Student: A lone tryptophan, on a strand near the end of the chain, marks this site on bacterial Peptidase M15.

The target sequence is: MYKFFKLEEFSCRCCGKNLIAEELVKKLDMAREISGVPYKITSGYRCEKHNTSVGGSENSSHKRGLAADIYTKDHNIRMVIIGGLIKAGFKRIGIAKKFIHVDIDKKKSNCLWLY

The starting minibinder is: MPKFVFNMDLLDDPEEGLKEADKIVDSVYEDVKSKNYSKEVKEEVKKIYIAVKNNESASSSDWSIFDKLLDENEEVAAKRLFVVIFEFYKELLQ

This is the structural model for those sequences.
């Protein structure tokens, strides 16, 4: 069981199906503990239909249950979350103005990027 | 499409990570000096540059300027973010 997350936070928003990897949720649980601030999950697993409807790429890690988006709007909270993610061992982090994407997709190169 | 990409494998090699951070700081400082950025952006980049060159910890209290960096030049913002994240990680390892 997880200290801070429930698996239903990661279900597909359009259909409720949830193929989220437990490894991802465990790593996010560690990051949340380190950060000391709440994480709002806005996207986790995406079924094919939902991924297309939100403009996700064909190769999206969300379709494989390996990715999550975390809501961020406040600069200070954003940086606290990023610090926790790095310390928890995430090596794939995408940063946008209003969210942070993380994934554990081993098919992709380890990087931090801006949208 | 990603606009800027940092190699996160460098977190497993702090010596190489620090060398890369030093090169990025030089690049960002020269870019900011040579272009018409706001005073706030120029001062933030200068503070980070001086801290890295003096082997001092860069302050994270100025994170509020990040959106201005993104609006003015996304590449500069990305380079600054990598350096500041690496400094933050270095502090957490102490």
């Amino acid at each position: 069981m997880y200290k801070f997350f429930k698996l239903e936070e990661f279900s597909c928003r359009c259909c409720g199906k949830n193929l989220i990897a437990e490894e991802l949720v465990k790593k996010l649980d560690m990051a949340r503990e380190i950060s000391g601030v709440p994480y709002k999950i806005t996207s986790g697993y995406r079924c094919e239909k939902h991924n297309t409807s939100v403009g996700g790429s064909e190769n999206s890690s969300h379709k494989r249950g390996l990715a999550a988006d975390i809501y961020t709007k406040d600069h200070n909270i954003r940086m606290v979350i990023i610090g926790g993610l790095i310390k928890a061992g995430f090596k794939r982090i995408g940063i946008a103005k209003k969210f942070i994407h993380v994934d554990i997709d081993k098919k992709k190169s380890n990087c931090l990027w801006l949208y | 499409m990603p606009k800027f990409v940092f190699n996160m494998d460098l977190l497993d090699d702090p010596e190489e990570g620090l060398k890369e951070a030093d090169k990025i700081v030089d690049s960002v400082y020269e870019d900011v000096k040579s272009k018409n950025y706001s005073k706030e952006v120029k001062e933030e980049v200068k503070k980070i540059y001086i801290a890295v060159k003096n082997n001092e910890s860069a302050s994270s209290s100025d994170w509020s300027i990040f959106d201005k960096l993104l609006d003015e030049n996304e590449e500069v913002a990305a380079k600054r973010l990598f350096v500041v994240i690496f400094e933050f990680y270095k502090e957490l390892l102490q």

How do they meet?

Tutor: All structures and outcomes here are computed predictions, not measurements. The binder's opening loop runs along the target strand bearing that tryptophan, Trp113, making backbone hydrogen bonds to Leu112 and Leu114. Its third and fourth helices cover the target helix running from His75 to Lys87.

Student: What does Arg80Phe in the binder do?

Tutor: It gives a predicted gain and becomes the baseline, the design that further changes build on. Neither side chain at this fourth-helix position keeps contact with the target, and binder Phe4 loses a backbone hydrogen bond, so the contacts don't explain the gain.

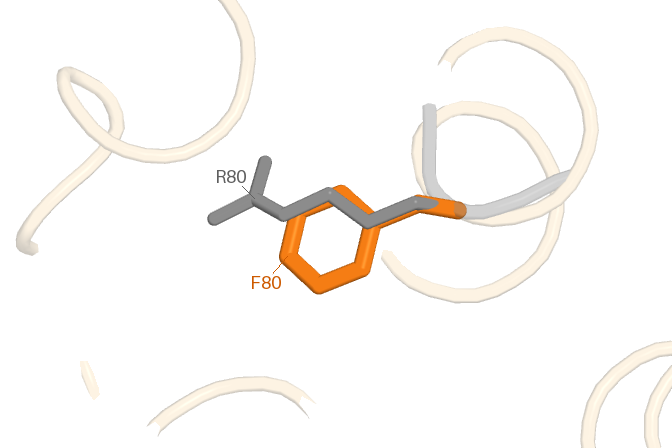
Arg80Phe, with the old side chain gray and the new orange; target residues, blue in close-ups, are too distant to appear here. The close-ups each come from a single predicted structure, whose polar contacts are dashed; some don't hold up in repeat predictions, and the text doesn't count them.

Student: And its neighbor, Leu81Ala?

Tutor: That variant is predicted to bind more weakly. Leucine rests against target Met79 and Leu112, while alanine falls short, probably leaving that hydrophobic patch less covered. Leucine stays.

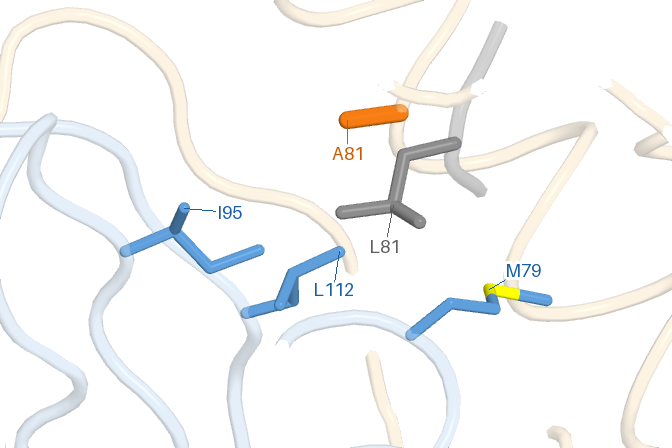
Leu81Ala beside target Met79, Ile95 and Leu112.

Student: What about Lys3Tyr/Phe6His in the opening loop?

Tutor: A predicted loss, so neither is kept. Both positions retain their backbone bonds to the target strand, but binder Met8 loses its own to target Asn110. The loop may sit differently, though either change could be responsible.

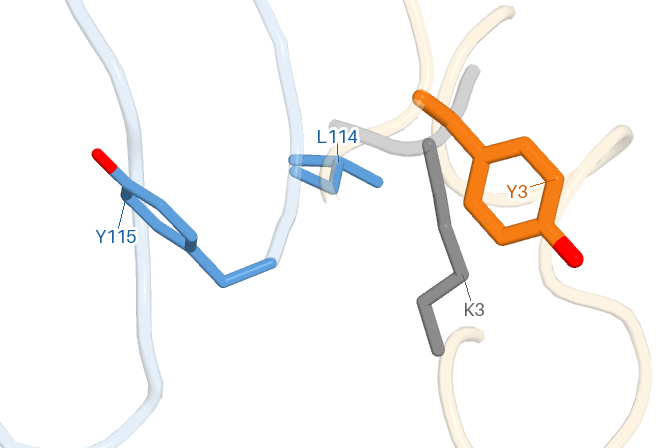
Lys3Tyr with target Leu114 and Tyr115.

Student: How does Asp9Glu/Leu70Asn fare?

Tutor: It is predicted to be very harmful and is dropped. In the baseline, Asp9 hydrogen-bonds to target Asn110, and Leu70, on the third helix, grazes target Arg78, Lys97 and Leu114. The variant cannot be placed reliably, so its contacts are unknown.

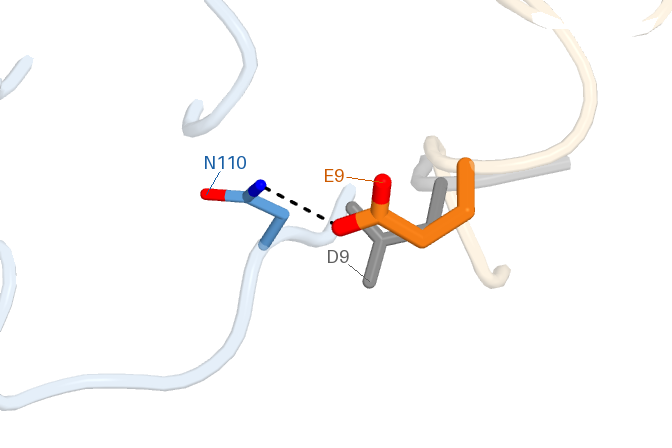
Asp9Glu next to target Asn110.

Student: And Phe66Tyr/Asp67Leu/Asp71Leu on the third helix?

Tutor: A large predicted loss, with no dependable bound structure, so the baseline stands. Binder Phe66 lies against target Arg78 and Ile95, Asp67 forms a salt bridge with that arginine, and Asp71 sits near target Lys97. Leucines cannot pair with those positive charges, a plausible cost, although the tyrosine may contribute.

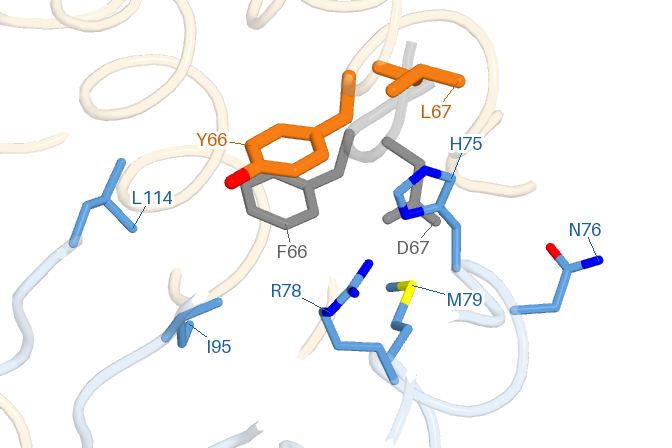
Phe66Tyr/Asp67Leu among target His75, Arg78, Met79 and Ile95.

Student: What comes of Met8Leu/Trp63Tyr/Val84Ala?

Tutor: This variant is predicted to bind more tightly, and all three changes carry forward. Leu8 keeps methionine's contacts with target Lys91 and Asn110 through Leu112, though not Ile86. Tyr63 replaces tryptophan against target Met79, which Ala84 now brushes. Elsewhere, binder Leu81 reaches target Ile82, Phe88 reaches target Met79, and Glu91 gains a salt bridge to target Lys87. Smaller side chains may let the helices settle closer, but no single change can take credit.

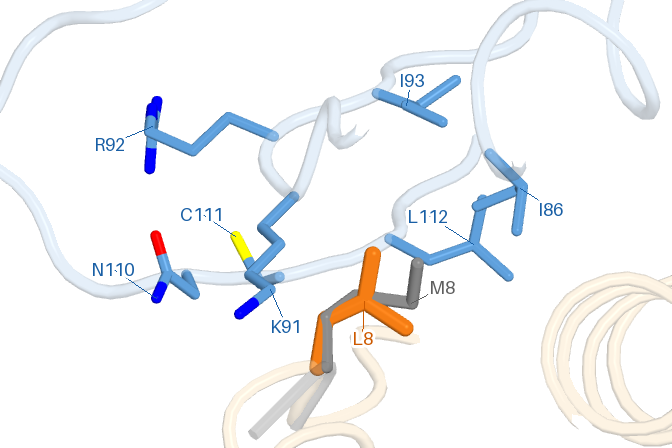
Met8Leu amid target Ile86, Lys91, Asn110, Cys111 and Leu112.

Student: What about Ala78His/Phe88Asp on the fourth helix?

Tutor: It is predicted to weaken binding greatly and is discarded. Binder Ala78 touches target Leu114, while Phe88 covers target Met79 and Gly83. The variant's placement is uncertain, but crowding the first spot or burying a charge at the second could each be costly.

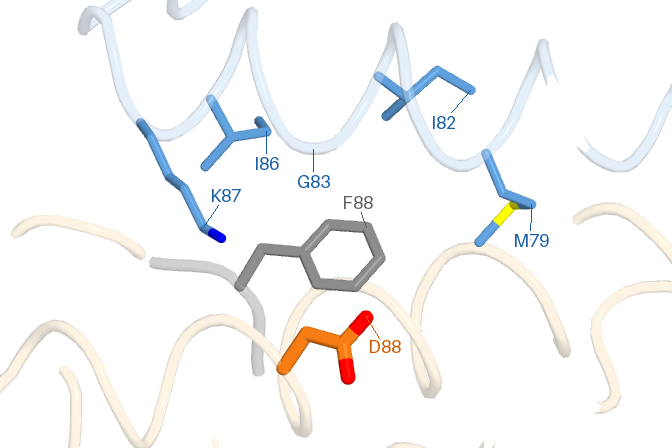
Phe88Asp facing target Met79, Ile82 and Gly83.

Student: And Ala78Trp alone?

Tutor: Also a large predicted loss, so alanine stays. No trustworthy arrangement emerges; the likely explanation is that the space against target Leu114 fits a methyl group but not a bulky ring.

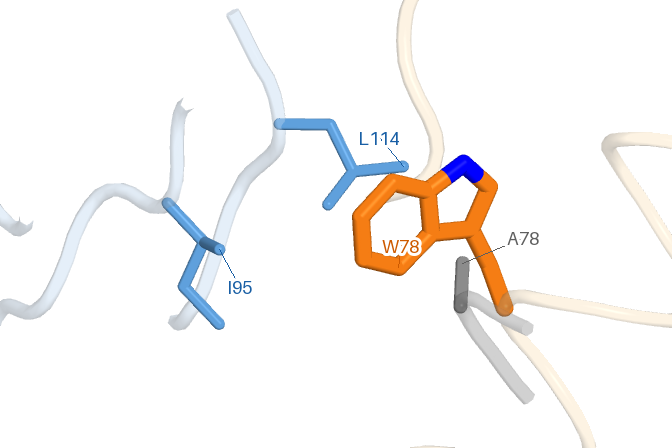
Ala78Trp near target Ile95 and Leu114.

Student: What does Asp12Met do in the loop?

Tutor: It is predicted to bind far more weakly and is not kept. Aspartate forms a salt bridge with target Lys91, which methionine only skims. Binder Leu8 also loses its backbone bond to target Asn110, and Leu11 its contact with the lysine, suggesting that the charge pair steadies the loop.

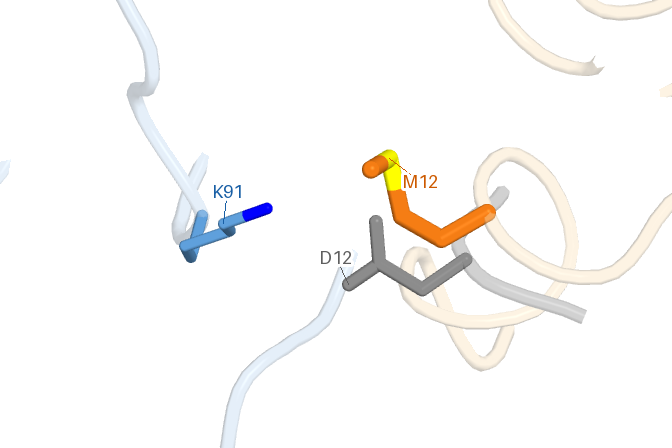
Asp12Met by target Lys91, with the old binder laid onto the new pose.

Student: How about Leu8Ser/Leu11Val/Leu81Val?

Tutor: The predicted loss is large, and the leucines remain. Binder Leu8 and Leu11 both lean on target Lys91, while Leu81 meets target Met79, Ile82, Ile95 and Leu112. Shortening all three may remove too much hydrophobic surface, but there is no reliable structure to check.

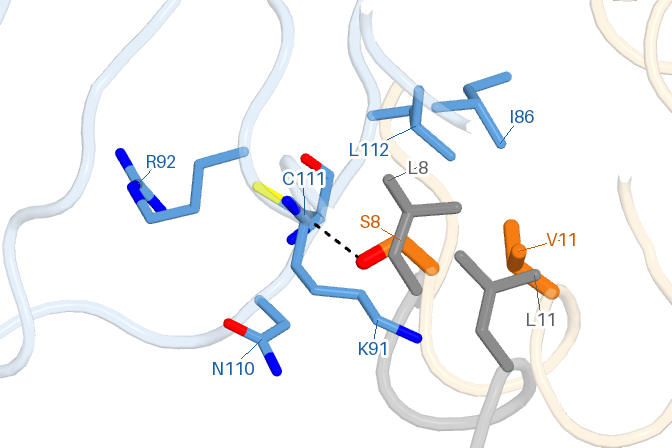
Leu8Ser/Leu11Val with target Lys91, Asn110, Cys111 and Leu112.

Student: And Ile85Val on the fourth helix?

Tutor: That is predicted to strengthen binding, and it joins the baseline. Isoleucine touches target Ile82, Ile86 and Leu112; valine keeps only Ile86, while binder Glu91 now rests against target Lys87. Perhaps the smaller residue lets the helix seat more comfortably.

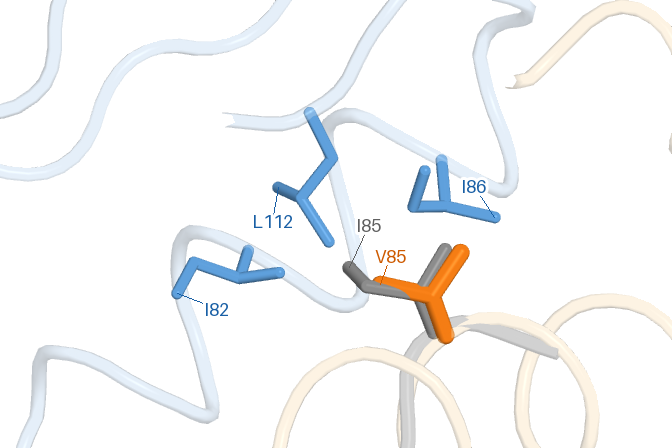
Ile85Val opposite target Ile82, Ile86 and Leu112.

Student: What happens with Val5Ile/Asn7Tyr/Tyr89Glu?

Tutor: It is predicted to be harmful and is set aside. Ile5 still meets target Cys111, and Tyr7 reaches target Ser109 and Cys111. Glu89 stays on target Ile86 and forms a salt bridge with Lys91, but binder Asp12 loses that partner and Asp9 its hydrogen bond to target Asn110. The new acid may compete with the old one.

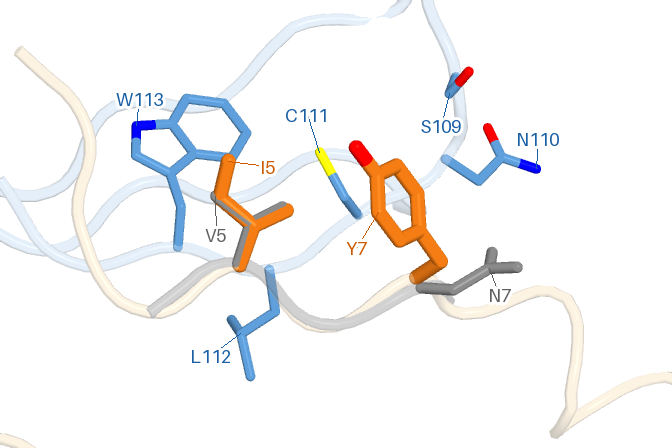
Val5Ile/Asn7Tyr along target Ser109 through Trp113.

Student: And Asp12Trp?

Tutor: A predicted loss, so aspartate stays. Tryptophan lies against target Lys91 but cannot form the salt bridge. Together with the methionine variant, this suggests that the negative charge matters here.

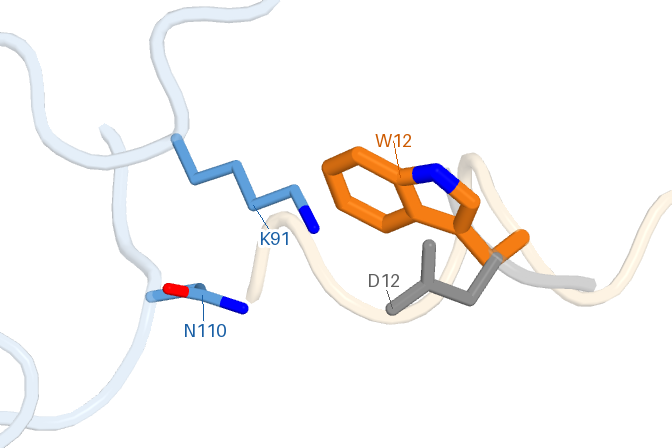
Asp12Trp beside target Lys91 and Asn110.

Student: What about Tyr63Phe/Phe66Met/Phe88Tyr?

Tutor: It is predicted to weaken binding sharply, leaving the baseline unchanged. Phe63 and Met66 both keep target Met79, but Met66 gives up target Arg78 and Ile95. Tyr88 trades target Met79 and Gly83 for Lys87, perhaps because its hydroxyl suits that nonpolar surface poorly. The individual effects cannot be separated.

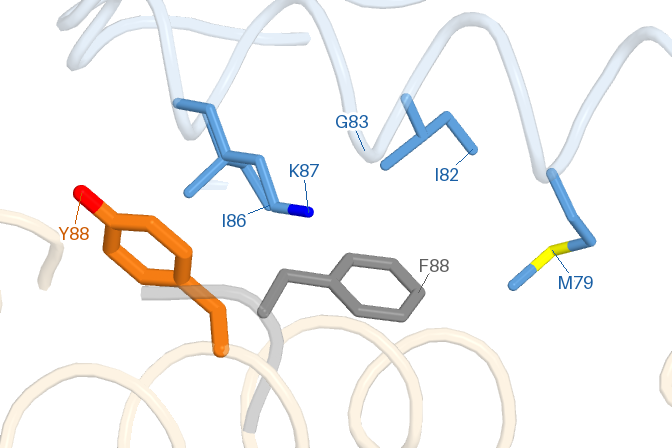
Phe88Tyr with target Met79, Gly83 and Lys87.

Student: How does Phe6Tyr/Leu81Ala fare?

Tutor: The pair is predicted to be helpful, and both carry forward. Tyr6 keeps the backbone bond to target Leu112, while Ala81 only brushes target Met79, Ile95 and Leu112, where leucine made firmer contact. That doesn't explain the gain. Leu81Ala alone is a predicted loss on an earlier baseline, so either the tyrosine or the intervening changes may make the difference.

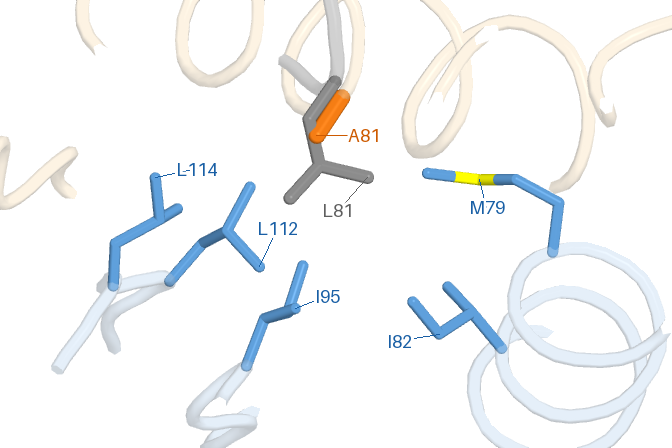
Leu81Ala among target Met79, Ile82, Ile95, Leu112 and Leu114.

Student: And Val5Lys/Asn7Tyr/Leu8Val?

Tutor: A large predicted loss; none is retained. Lys5 keeps target Cys111 and Trp113, and Tyr7 meets target Ser109. Val8 holds its backbone bond but no longer reaches target Lys91 or Leu112, and binder Asp9 loses its hydrogen bond to target Asn110. Valine may be too short, though Asn7Tyr appears in both variants that lose this hydrogen bond.

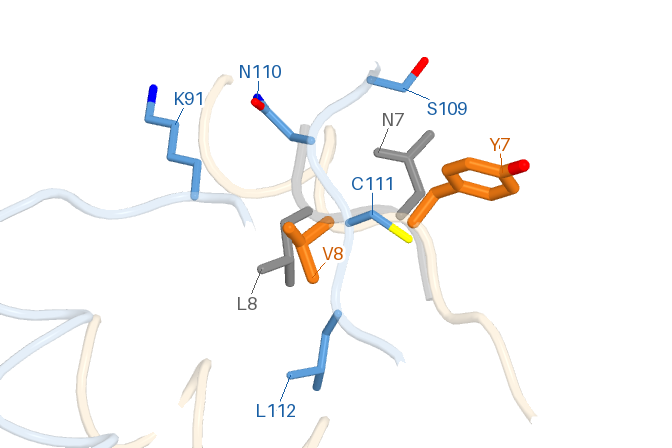
Asn7Tyr/Leu8Val near target Lys91, Ser109, Asn110 and Leu112.

Student: What does Val85Leu do?

Tutor: The variant is predicted to bind more weakly, so valine stays. Leucine adds target Ile82 and Leu112 to its contacts, while binder Tyr89 comes off target Ile86. Both larger residues tried here touch more yet fare worse, which suggests limited room.

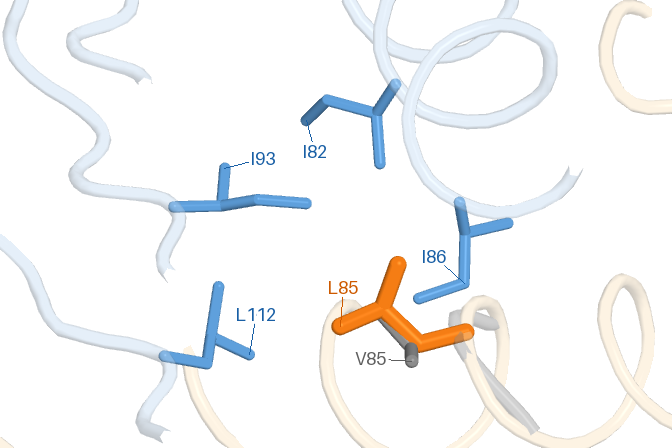
Val85Leu facing target Ile82, Ile86, Ile93 and Leu112.

Student: What about Phe88Trp/Leu92Asp?

Tutor: It is predicted to be very harmful and is rejected. Trp88 still covers target Met79, Ile82 and Gly83. Asp92, like leucine, lies against target Lys87, without gaining a salt bridge. The binder's loop loses contacts with target Tyr115, Trp113 and Lys91, hinting at a wider shift that either change could cause.

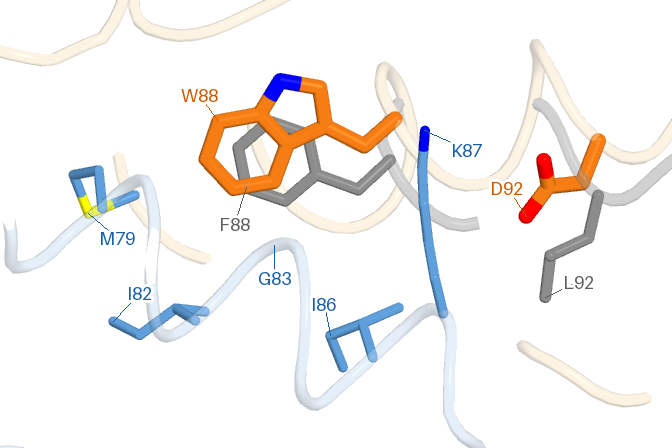
Phe88Trp/Leu92Asp over target Met79, Ile82, Gly83 and Lys87.

Student: And Tyr6Leu?

Tutor: That is a predicted loss, and tyrosine stays. Leucine preserves the backbone bond to target Leu112 and even adds packing there, so the contacts offer no clear reason.

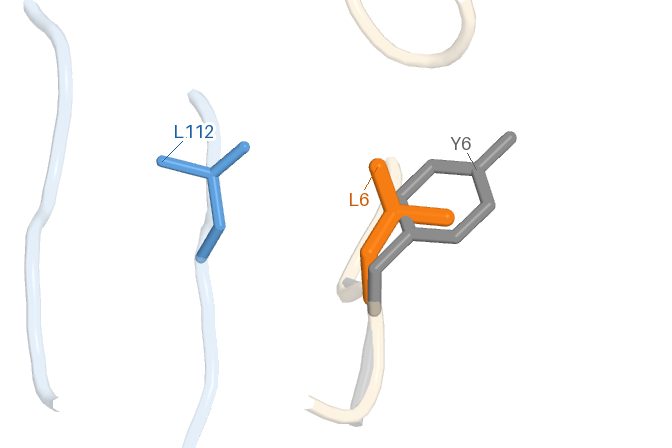
Tyr6Leu next to target Leu112.

Student: Which design comes out best?

Tutor: The one carrying Phe6Tyr/Met8Leu/Trp63Tyr/Arg80Phe/Leu81Ala/Val84Ala/Ile85Val. It is predicted to bind far more tightly than the start, with a confidently modelled interface.

Its sequence is: MPKFVYNLDLLDDPEEGLKEADKIVDSVYEDVKSKNYSKEVKEEVKKIYIAVKNNESASSSDYSIFDKLLDENEEVAAKFAFVAVFEFYKELLQ

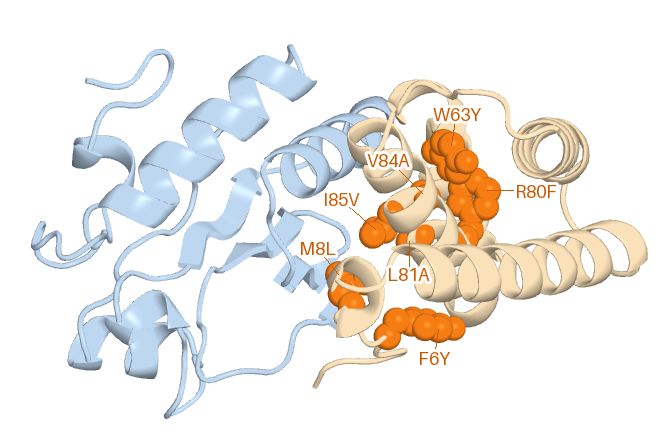
The whole final complex, with the target pale blue, the binder pale orange and side chains that differ from the start as orange spheres.

Student: So what does this target want from a binder?

Tutor: The predictions favor a loop whose backbone pairs with target Asn110, Leu112 and Leu114, with leucine at binder position 8 and tyrosine rather than leucine at 6. They favor acids facing the target's positive charges: most clearly binder Asp12 against Lys91, and probably Asp67 and Asp71 against Arg78 and Lys97.

Around target Met79, they favor aromatic rings at binder positions 63, 66 and 88, the latter two phenylalanine, although that evidence comes from combined changes. Small side chains suit the binder's fourth helix, with alanine at 78 and valine at 85; alanine at 81 depends on context. They argue against bulk at 78, losing the acid at 12 and, less certainly, shortening 8 or making 88 polar. Extra contacts alone do not ensure a predicted gain.